How does a small protein hold on to a helix whose exposed aromatic rings sit among charges of both signs? Burying the rings sheds water profitably, but burying a charge without a partner has a cost. That was the problem posed by this site on the large ribosomal subunit protein uL29c from Thalassiosirales.

Target: MSSLPEDIQQLMAQLQSIEKELFDLRFKKATRQPFKSHKIKQLRRQVAQIKTRLGAAVKPAPSDAKK

Starting minibinder, 79 residues: MKSAEEVLRGMSPEQRAAFFEIVDLFDEYAEYSSAAAAERLIPTYAVRFAERFPDVSAEELANAWLEEFRRRLRARRRQ

Co-folded model of the target and the binder:
Amino acid sequence: MSSLPEDIQQLMAQLQSIEKELFDLRFKKATRQPFKSHKIKQLRRQVAQIKTRLGAAVKPAPSDAKK
Amino acid sequence: MKSAEEVLRGMSPEQRAAFFEIVDLFDEYAEYSSAAAAERLIPTYAVRFAERFPDVSAEELANAWLEEFRRRLRARRRQ
């Protein structure tokens, strides 16, 4: 983790935190505990947004002639 | 210590469904982070599962989850 650029490190840290929160909510759902289902949808959207930003930030494009 | 199969045999259908749903969560977490990170979560969530379902031993469940998680991981890595 410490060998990555700071912007990517922050995105990965955010993703990891959100994935842990999502895990806890889905665990509560699986064991019939109270949970905020709207929060699951919200966190899934945030995961998708962060993954898109990570894909864009990590992909160098030195040979753009080949799309 | 009981195998994952023996633990599952002692569970209700609802508990078995939760068992596999949560293994899916461990698989997904390992994909986002690492297998080692997912394995570190297992004992904590085994205790919480046993708090919800007191008939289930947290120690036996943690071992059963670890066994099933590693079995799935090995099957994927062979490809």
């Amino acid at each position: 983790m410490s060998s990555l650029p700071e912007d990517i490190q922050q995105l990965m840290a955010q993703l990891q935190s959100i994935e842990k929160e999502l895990f806890d909510l889905r665990f509560k759902k699986a064991t019939r505990q109270p949970f905020k289902s709207h929060k699951i949808k919200q966190l899934r959207r945030q995961v998708a947004q962060i993954k898109t930003r990570l894909g864009a930030a990590v992909k160098p494009a030195p040979s753009d002639a080949k799309k | 210590m009981k195998s994952a199969e023996e633990v599952l045999r002692g569970m209700s259908p609802e508990q078995r469904a939760a068992f596999f749903e949560i293994v899916d969560l461990f698989d997904e977490y390992a994909e986002y982070s690492s297998a080692a990170a997912a394995e570190r979560l297992i004992p904590t969530y085994a205790v919480r599962f046993a708090e919800r379902f007191p008939d289930v031993s947290a120690e036996e469940l943690a071992n059963a989850w670890l066994e099933e998680f590693r079995r799935r991981l090995r099957a994927r890595r062979r490809q």

All structures and changes in binding were computed, not measured.

At the start, the binder's second and third helices lay against target F23 and F27. On one side were the target's E19, K20 and D24, with R26 nearby; on the other, its helix ended at A30 and T31 and ran into a loop bearing R32 and Q33. Every edit was made to the binder, always on the best version so far, the working design.

## Step 1: Around the helix end

The complex with the E14I/A18T/I22V/R52N variant was predicted to be less tight than the starting one. Binder E14 lost its salt bridge to target R32, and the short N52 could not reproduce arginine's hydrogen bonds to the backbone of target T31 and R32. V22 kept target F27 but let go of A30. T18 gained contact with target T31 while F53 lost it. The missing polar contacts may have mattered, though no edit was isolated.

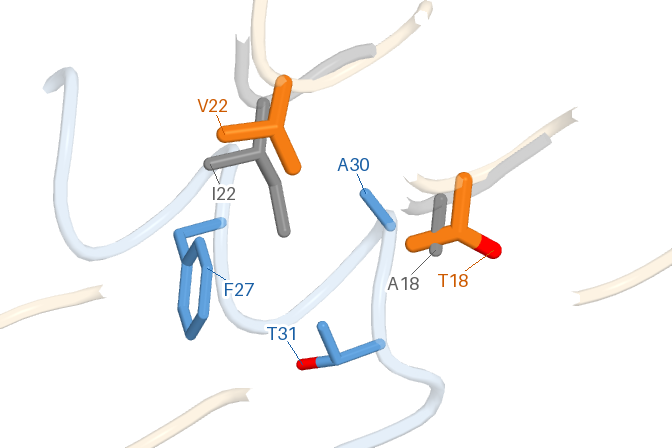
I22V and A18T beside target F27, A30 and T31, with old side chains gray, new ones orange and target residues blue. Here and below, any dashes link polar atoms that lie close in one sampled model; the description keeps to bonds found in a majority of the models.

## Step 2: Reversing charges

With E14K/Y29H/R48E/R52Y in place, the binder was predicted to fall far short of the working design, and it could not be placed reliably. Binder E14 and R48 had paired with target R32 and D24, so reversing both plausibly turned attraction into repulsion. The side chains that had met target F23 and the backbone at the helix end changed too.

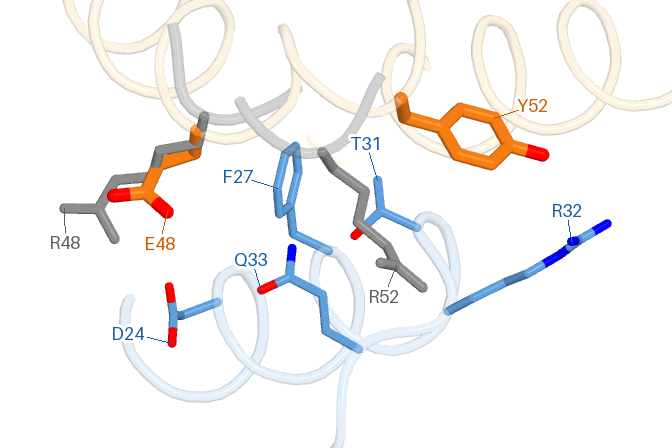
R52Y and R48E, laid onto the earlier design's pose, near target D24, F27, T31 and R32.

## Step 3: Moving a ring

For E28W/Y29E, predicted binding held about level. Binder position 28 traded its salt bridge with target R26 for tryptophan packing against E19 and F23, while E29 only grazed the F23 ring that tyrosine had covered. Gains and losses may have cancelled, and the edits were not kept.

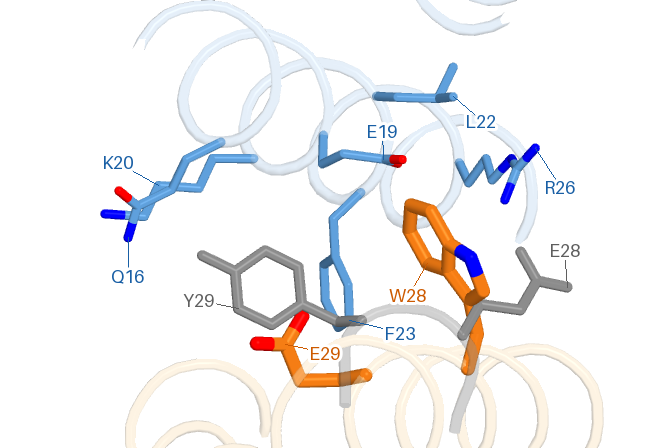
E28W and Y29E with target E19, F23 and R26.

## Step 4: An acid at position 48

As a pair, R48E/E68A appeared to disfavor binding in the model. Binder E48 still lay against target F27, but the salt bridge to D24 was gone. Elsewhere, Y45 gained a hydrogen bond to target K20 and F53 slipped off target T31. Since position 68 made no lasting contact before or after, setting an acid near target D24 was the likelier cause.

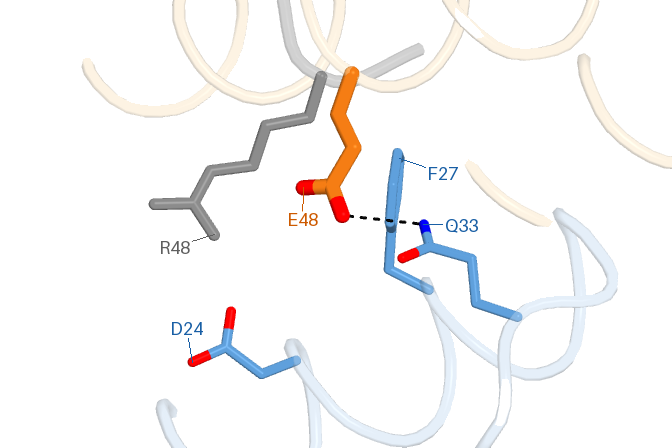
R48E near target D24, F27 and Q33.

## Step 5: Reshaping the nonpolar face

Predicted binding by I22F/L41E/F49I/F53M trailed the working design by a wide margin, with no trustworthy structure to inspect. Binder I22 had fitted against target F27 and A30, L41 against F23, and both phenylalanines against T31. A bulkier residue at 22 may have crowded the fit, and a carboxylate at 41 would be a poor partner for a phenyl ring.

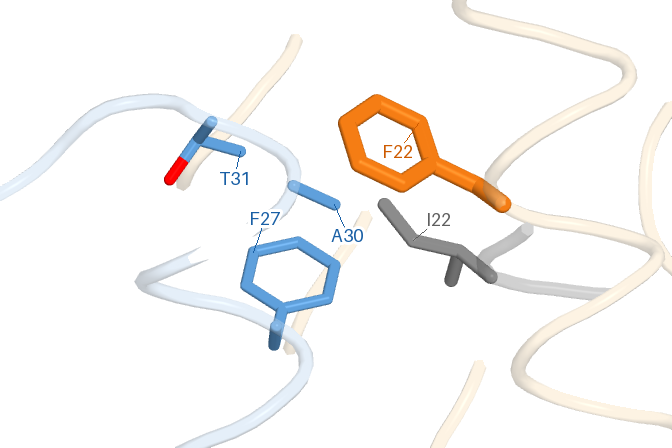
I22F beside target F27, A30 and T31.

## Step 6: Around target F23

The computed affinity of L25P/F26V/L41Y/Y45F fell far below that of the working design, and its placement was uncertain. All four original side chains had touched target F23, with L25 also reaching R26 and F27. Proline lacks the backbone hydrogen that a helix needs, making it a natural suspect, but its effect could not be separated from the rest.

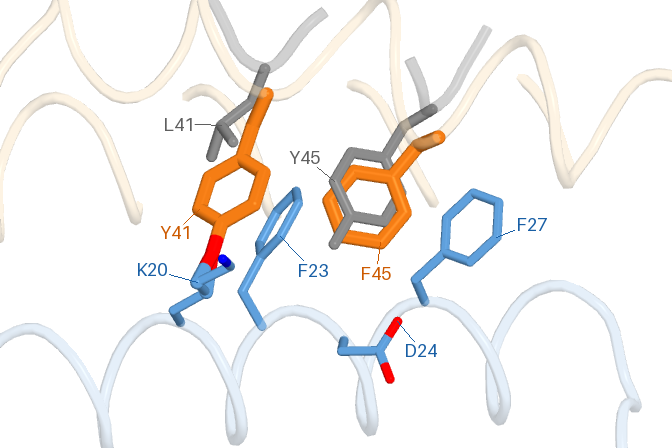
Y45F and L41Y with target K20, F23, D24 and F27.

## Step 7: Replacing two tyrosines

The Y32K/Y45I complex was predicted to be about as tight as that of the working design, which stayed unchanged. Binder K32 added a salt bridge to target E19, and I45 still met target F23 and F27. However, binder Y29 and L41 both lost F23, so thinner packing may have offset the new charge pair.

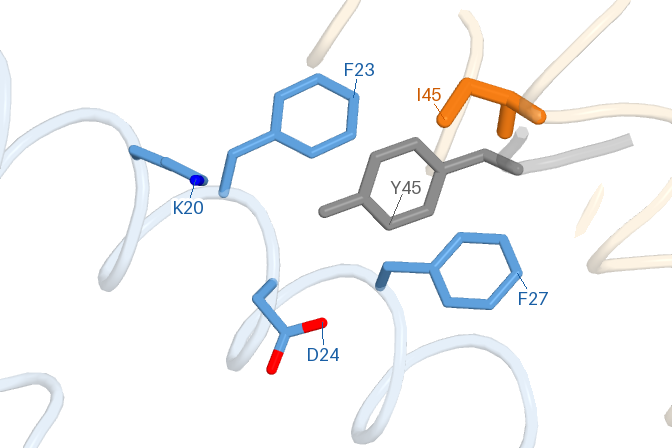
Y45I with target K20, F23, D24 and F27.

## Step 8: Neighbors on the third helix

With Y45V/R48Y in place, the binder was expected to underperform badly, and no dependable pose emerged. Binder Y45 had spanned target F23 and F27, a long reach for valine, and a neutral tyrosine at 48 could not supply the salt bridge to target D24. Either loss might have contributed.

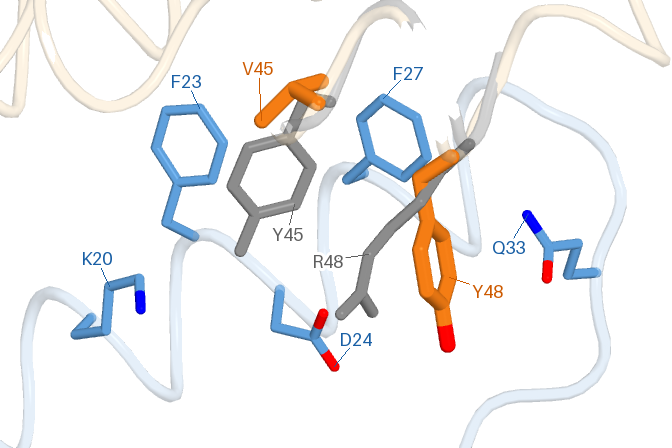
Y45V and R48Y, laid onto the earlier design's pose, near target F23, D24 and F27.

## Step 9: Relocating an acid

With E28S/T44E, predicted binding improved, and this became the working design. Binder S28 gave up the salt bridge to target R26, while E44 formed one with target K20 from a position that had made no lasting contact. Glutamate's length and charge plausibly suited that lysine, and the R26 pairing looked dispensable, as in step 3.

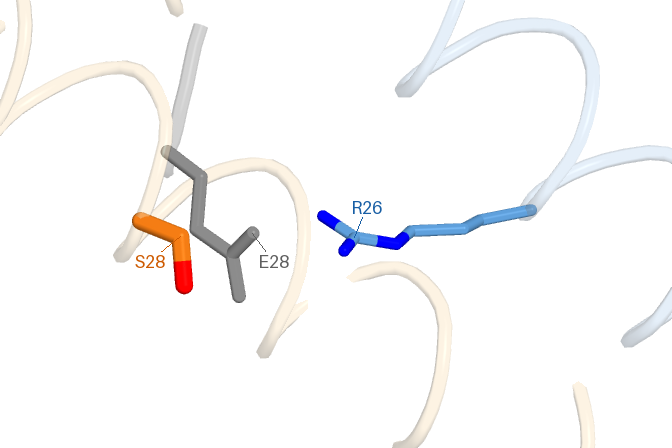
E28S beside target R26.

## Step 10: Rings at 18 and 45

Taken together, A18F/Y45H appeared to disfavor binding strongly in the prediction, which gave no reliable arrangement. Binder A18 had only brushed target A30, perhaps leaving too little room for phenylalanine. Y45 had by now been resting on target K20, F23 and F27, a surface that the smaller, more polar histidine might have covered poorly.

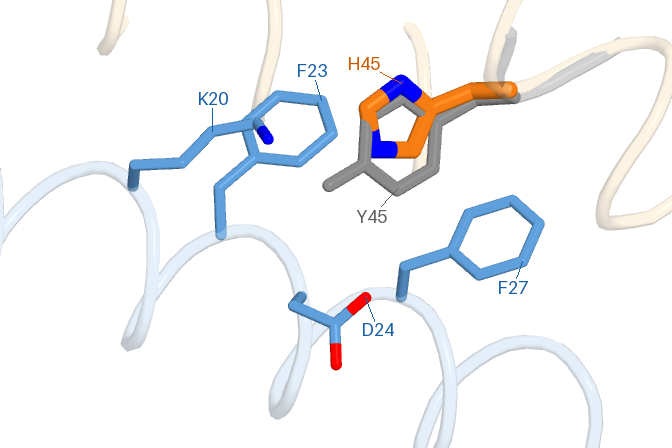
Y45H, laid onto the earlier design's pose, near target K20, F23 and F27.

## Step 11: Polar residues at 25 and 26

Modelled binding by L25D/F26N lagged far behind the working design, and the binder's position was unresolved. Both original residues had covered target F23, and L25 also touched target R26. Although aspartate could in principle pair with that arginine, putting short, water-loving groups over the ring probably cost much more.

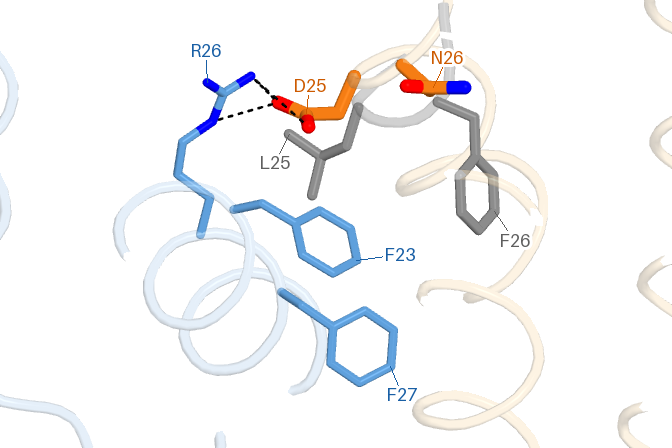
L25D and F26N with target F23, R26 and F27.

## Step 12: A base at position 44

The predicted affinity of E44R/Q79N trailed that of the working design. The salt bridge to target K20 vanished, and binder L41 and Y45 lost their contacts with that lysine too. Terminal position 79 had no steady contact either way, which supported the idea that the acid at 44 was useful.

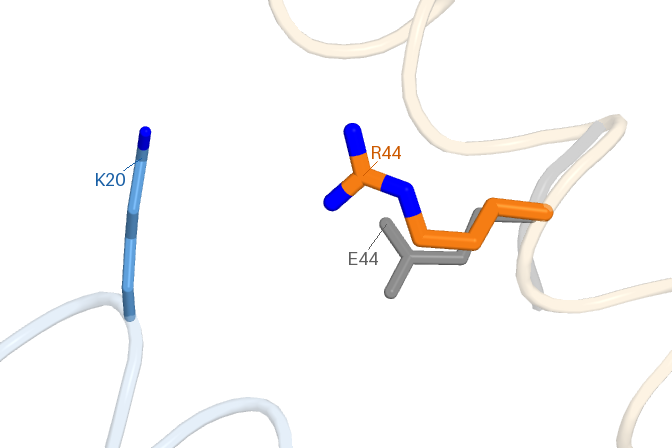
E44R beside target K20.

## Step 13: Late in the second helix

The Y32R/S33Q complex was predicted to be tighter, and both edits joined the working design. Binder Y32 had touched target L15, Q16 and E19 and hydrogen-bonded to the Q16 backbone. Arginine kept only E19 and came close to the like charge of target K51, while the new glutamine picked up target Q16. These contacts did not readily explain the gain.

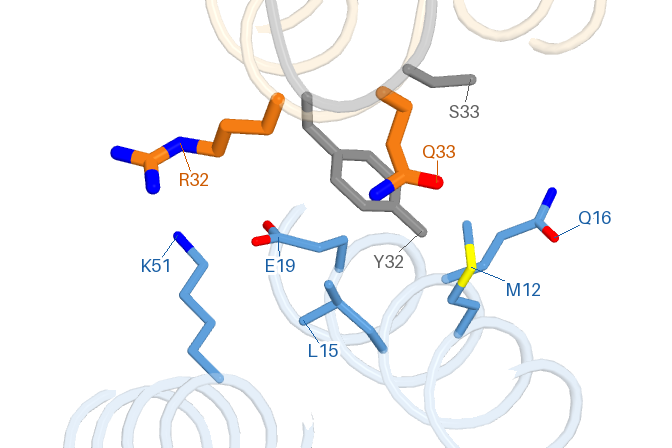
Y32R and S33Q with target L15, Q16, E19 and K51.

## Step 14: Alanine and methionine

With L41A/R48M in place, the binder was predicted to underperform the working design. A41 no longer reached target K20 or F23. M48 preserved packing on target F27 and removed a positive charge near target K28, but forfeited the D24 salt bridge. Binder Y29, Q33 and E44 also lost target E19, Q16 and K20 respectively, suggesting a wider loosening.

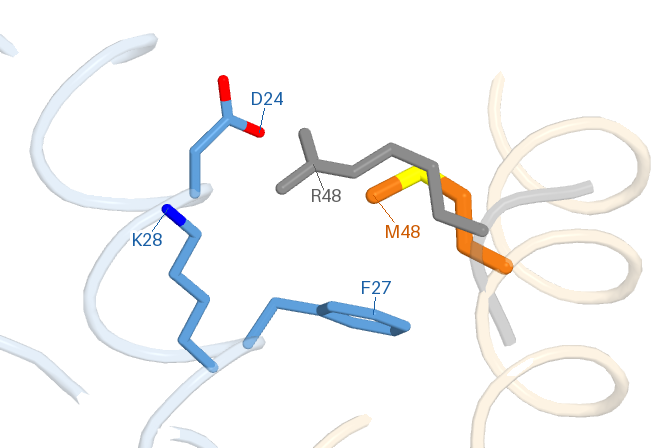
R48M with target D24, F27 and K28.

## Step 15: Related side chains

For F26L/Y29H/R48K/F53W, computed binding improved, and all four edits were carried forward. Binder L26 still covered target F23, W53 still met T31, and K48 retained both the D24 salt bridge and F27 packing without arginine's closeness to target K28. H29 kept target E19 but left F23.

Elsewhere, binder E21 gained a salt bridge to target R32, and Y45 left target K20. The binder's own R32 now lay near target R26 instead of K51, and its Q33 shifted from target Q16 to E19. Better charge placement may have helped, but no single edit could claim the credit.

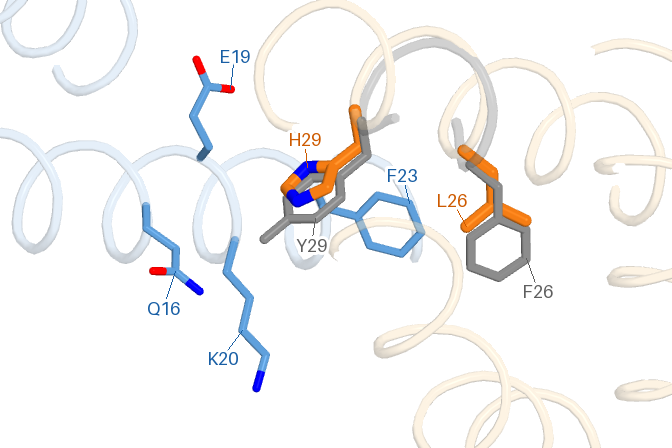
Y29H and F26L with target Q16, E19, K20 and F23.

## Step 16: Facing the target loop

Taken as a set, E14Y/E21Q/F49V/R52E was predicted to disfavor binding and was not kept. Y14 and Q21 still touched the target, but neither could form a salt bridge with its R32. E52 lost the hydrogen bond to the backbone of target T31, V49 and W53 both lost that threonine, and I22 left target A30. As in step 1, the hold on the helix end seemed to loosen.

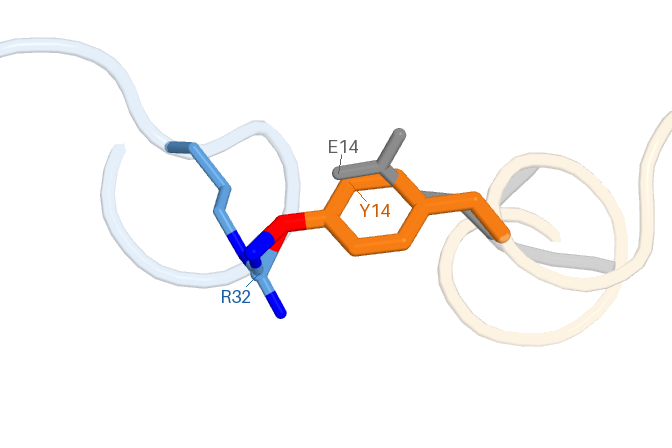
E14Y beside target R32.

## The resulting design

The best design came from step 15 and carried F26L/E28S/Y29H/Y32R/S33Q/T44E/R48K/F53W. It was predicted to bind far better than the start, with a confidently modelled interface.

Final sequence: MKSAEEVLRGMSPEQRAAFFEIVDLLDSHAERQSAAAAERLIPEYAVKFAERWPDVSAEELANAWLEEFRRRLRARRRQ

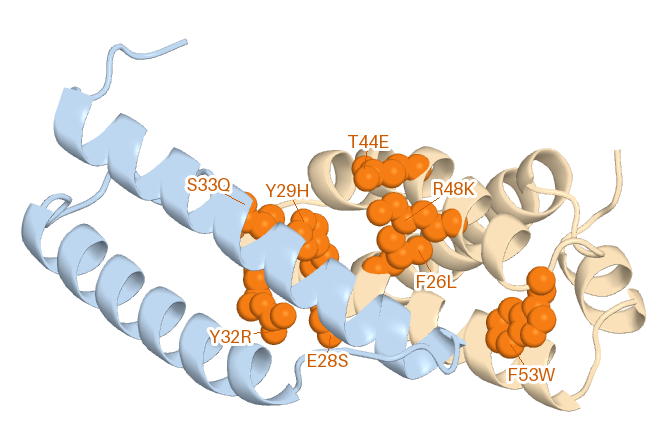
The whole final complex, with the target pale blue, the binder pale orange and side chains that differ from the start as orange spheres.

## What this target wanted

The predictions favored a hydrophobic center, with binder I22, L25, L26, L41, Y45 and F49 covering target F23 and F27, and an aromatic residue at 53 against T31. Leucine at 26 and isoleucine at 45 were tolerated alongside other edits. Every variant that put proline or aspartate at 25, glutamate at 41, or valine or histidine at 45 fared far worse, though each carried additional changes.

Around that center, the predictions favored matched charges. The clearest cases were an acid at binder 44 for target K20 and a lysine or arginine at 48 for target D24. Grouped edits also supported acids at 14 and 21 for target R32, and arginine at 52 for the T31 backbone. In the final model, binder H29, R32 and Q33 gathered around target E19, with the arginine forming a salt bridge, while target R26 needed no acidic partner. The changes to avoid were those that uncovered the target's two rings or removed or reversed the charges at binder positions 14, 44, 48 and 52.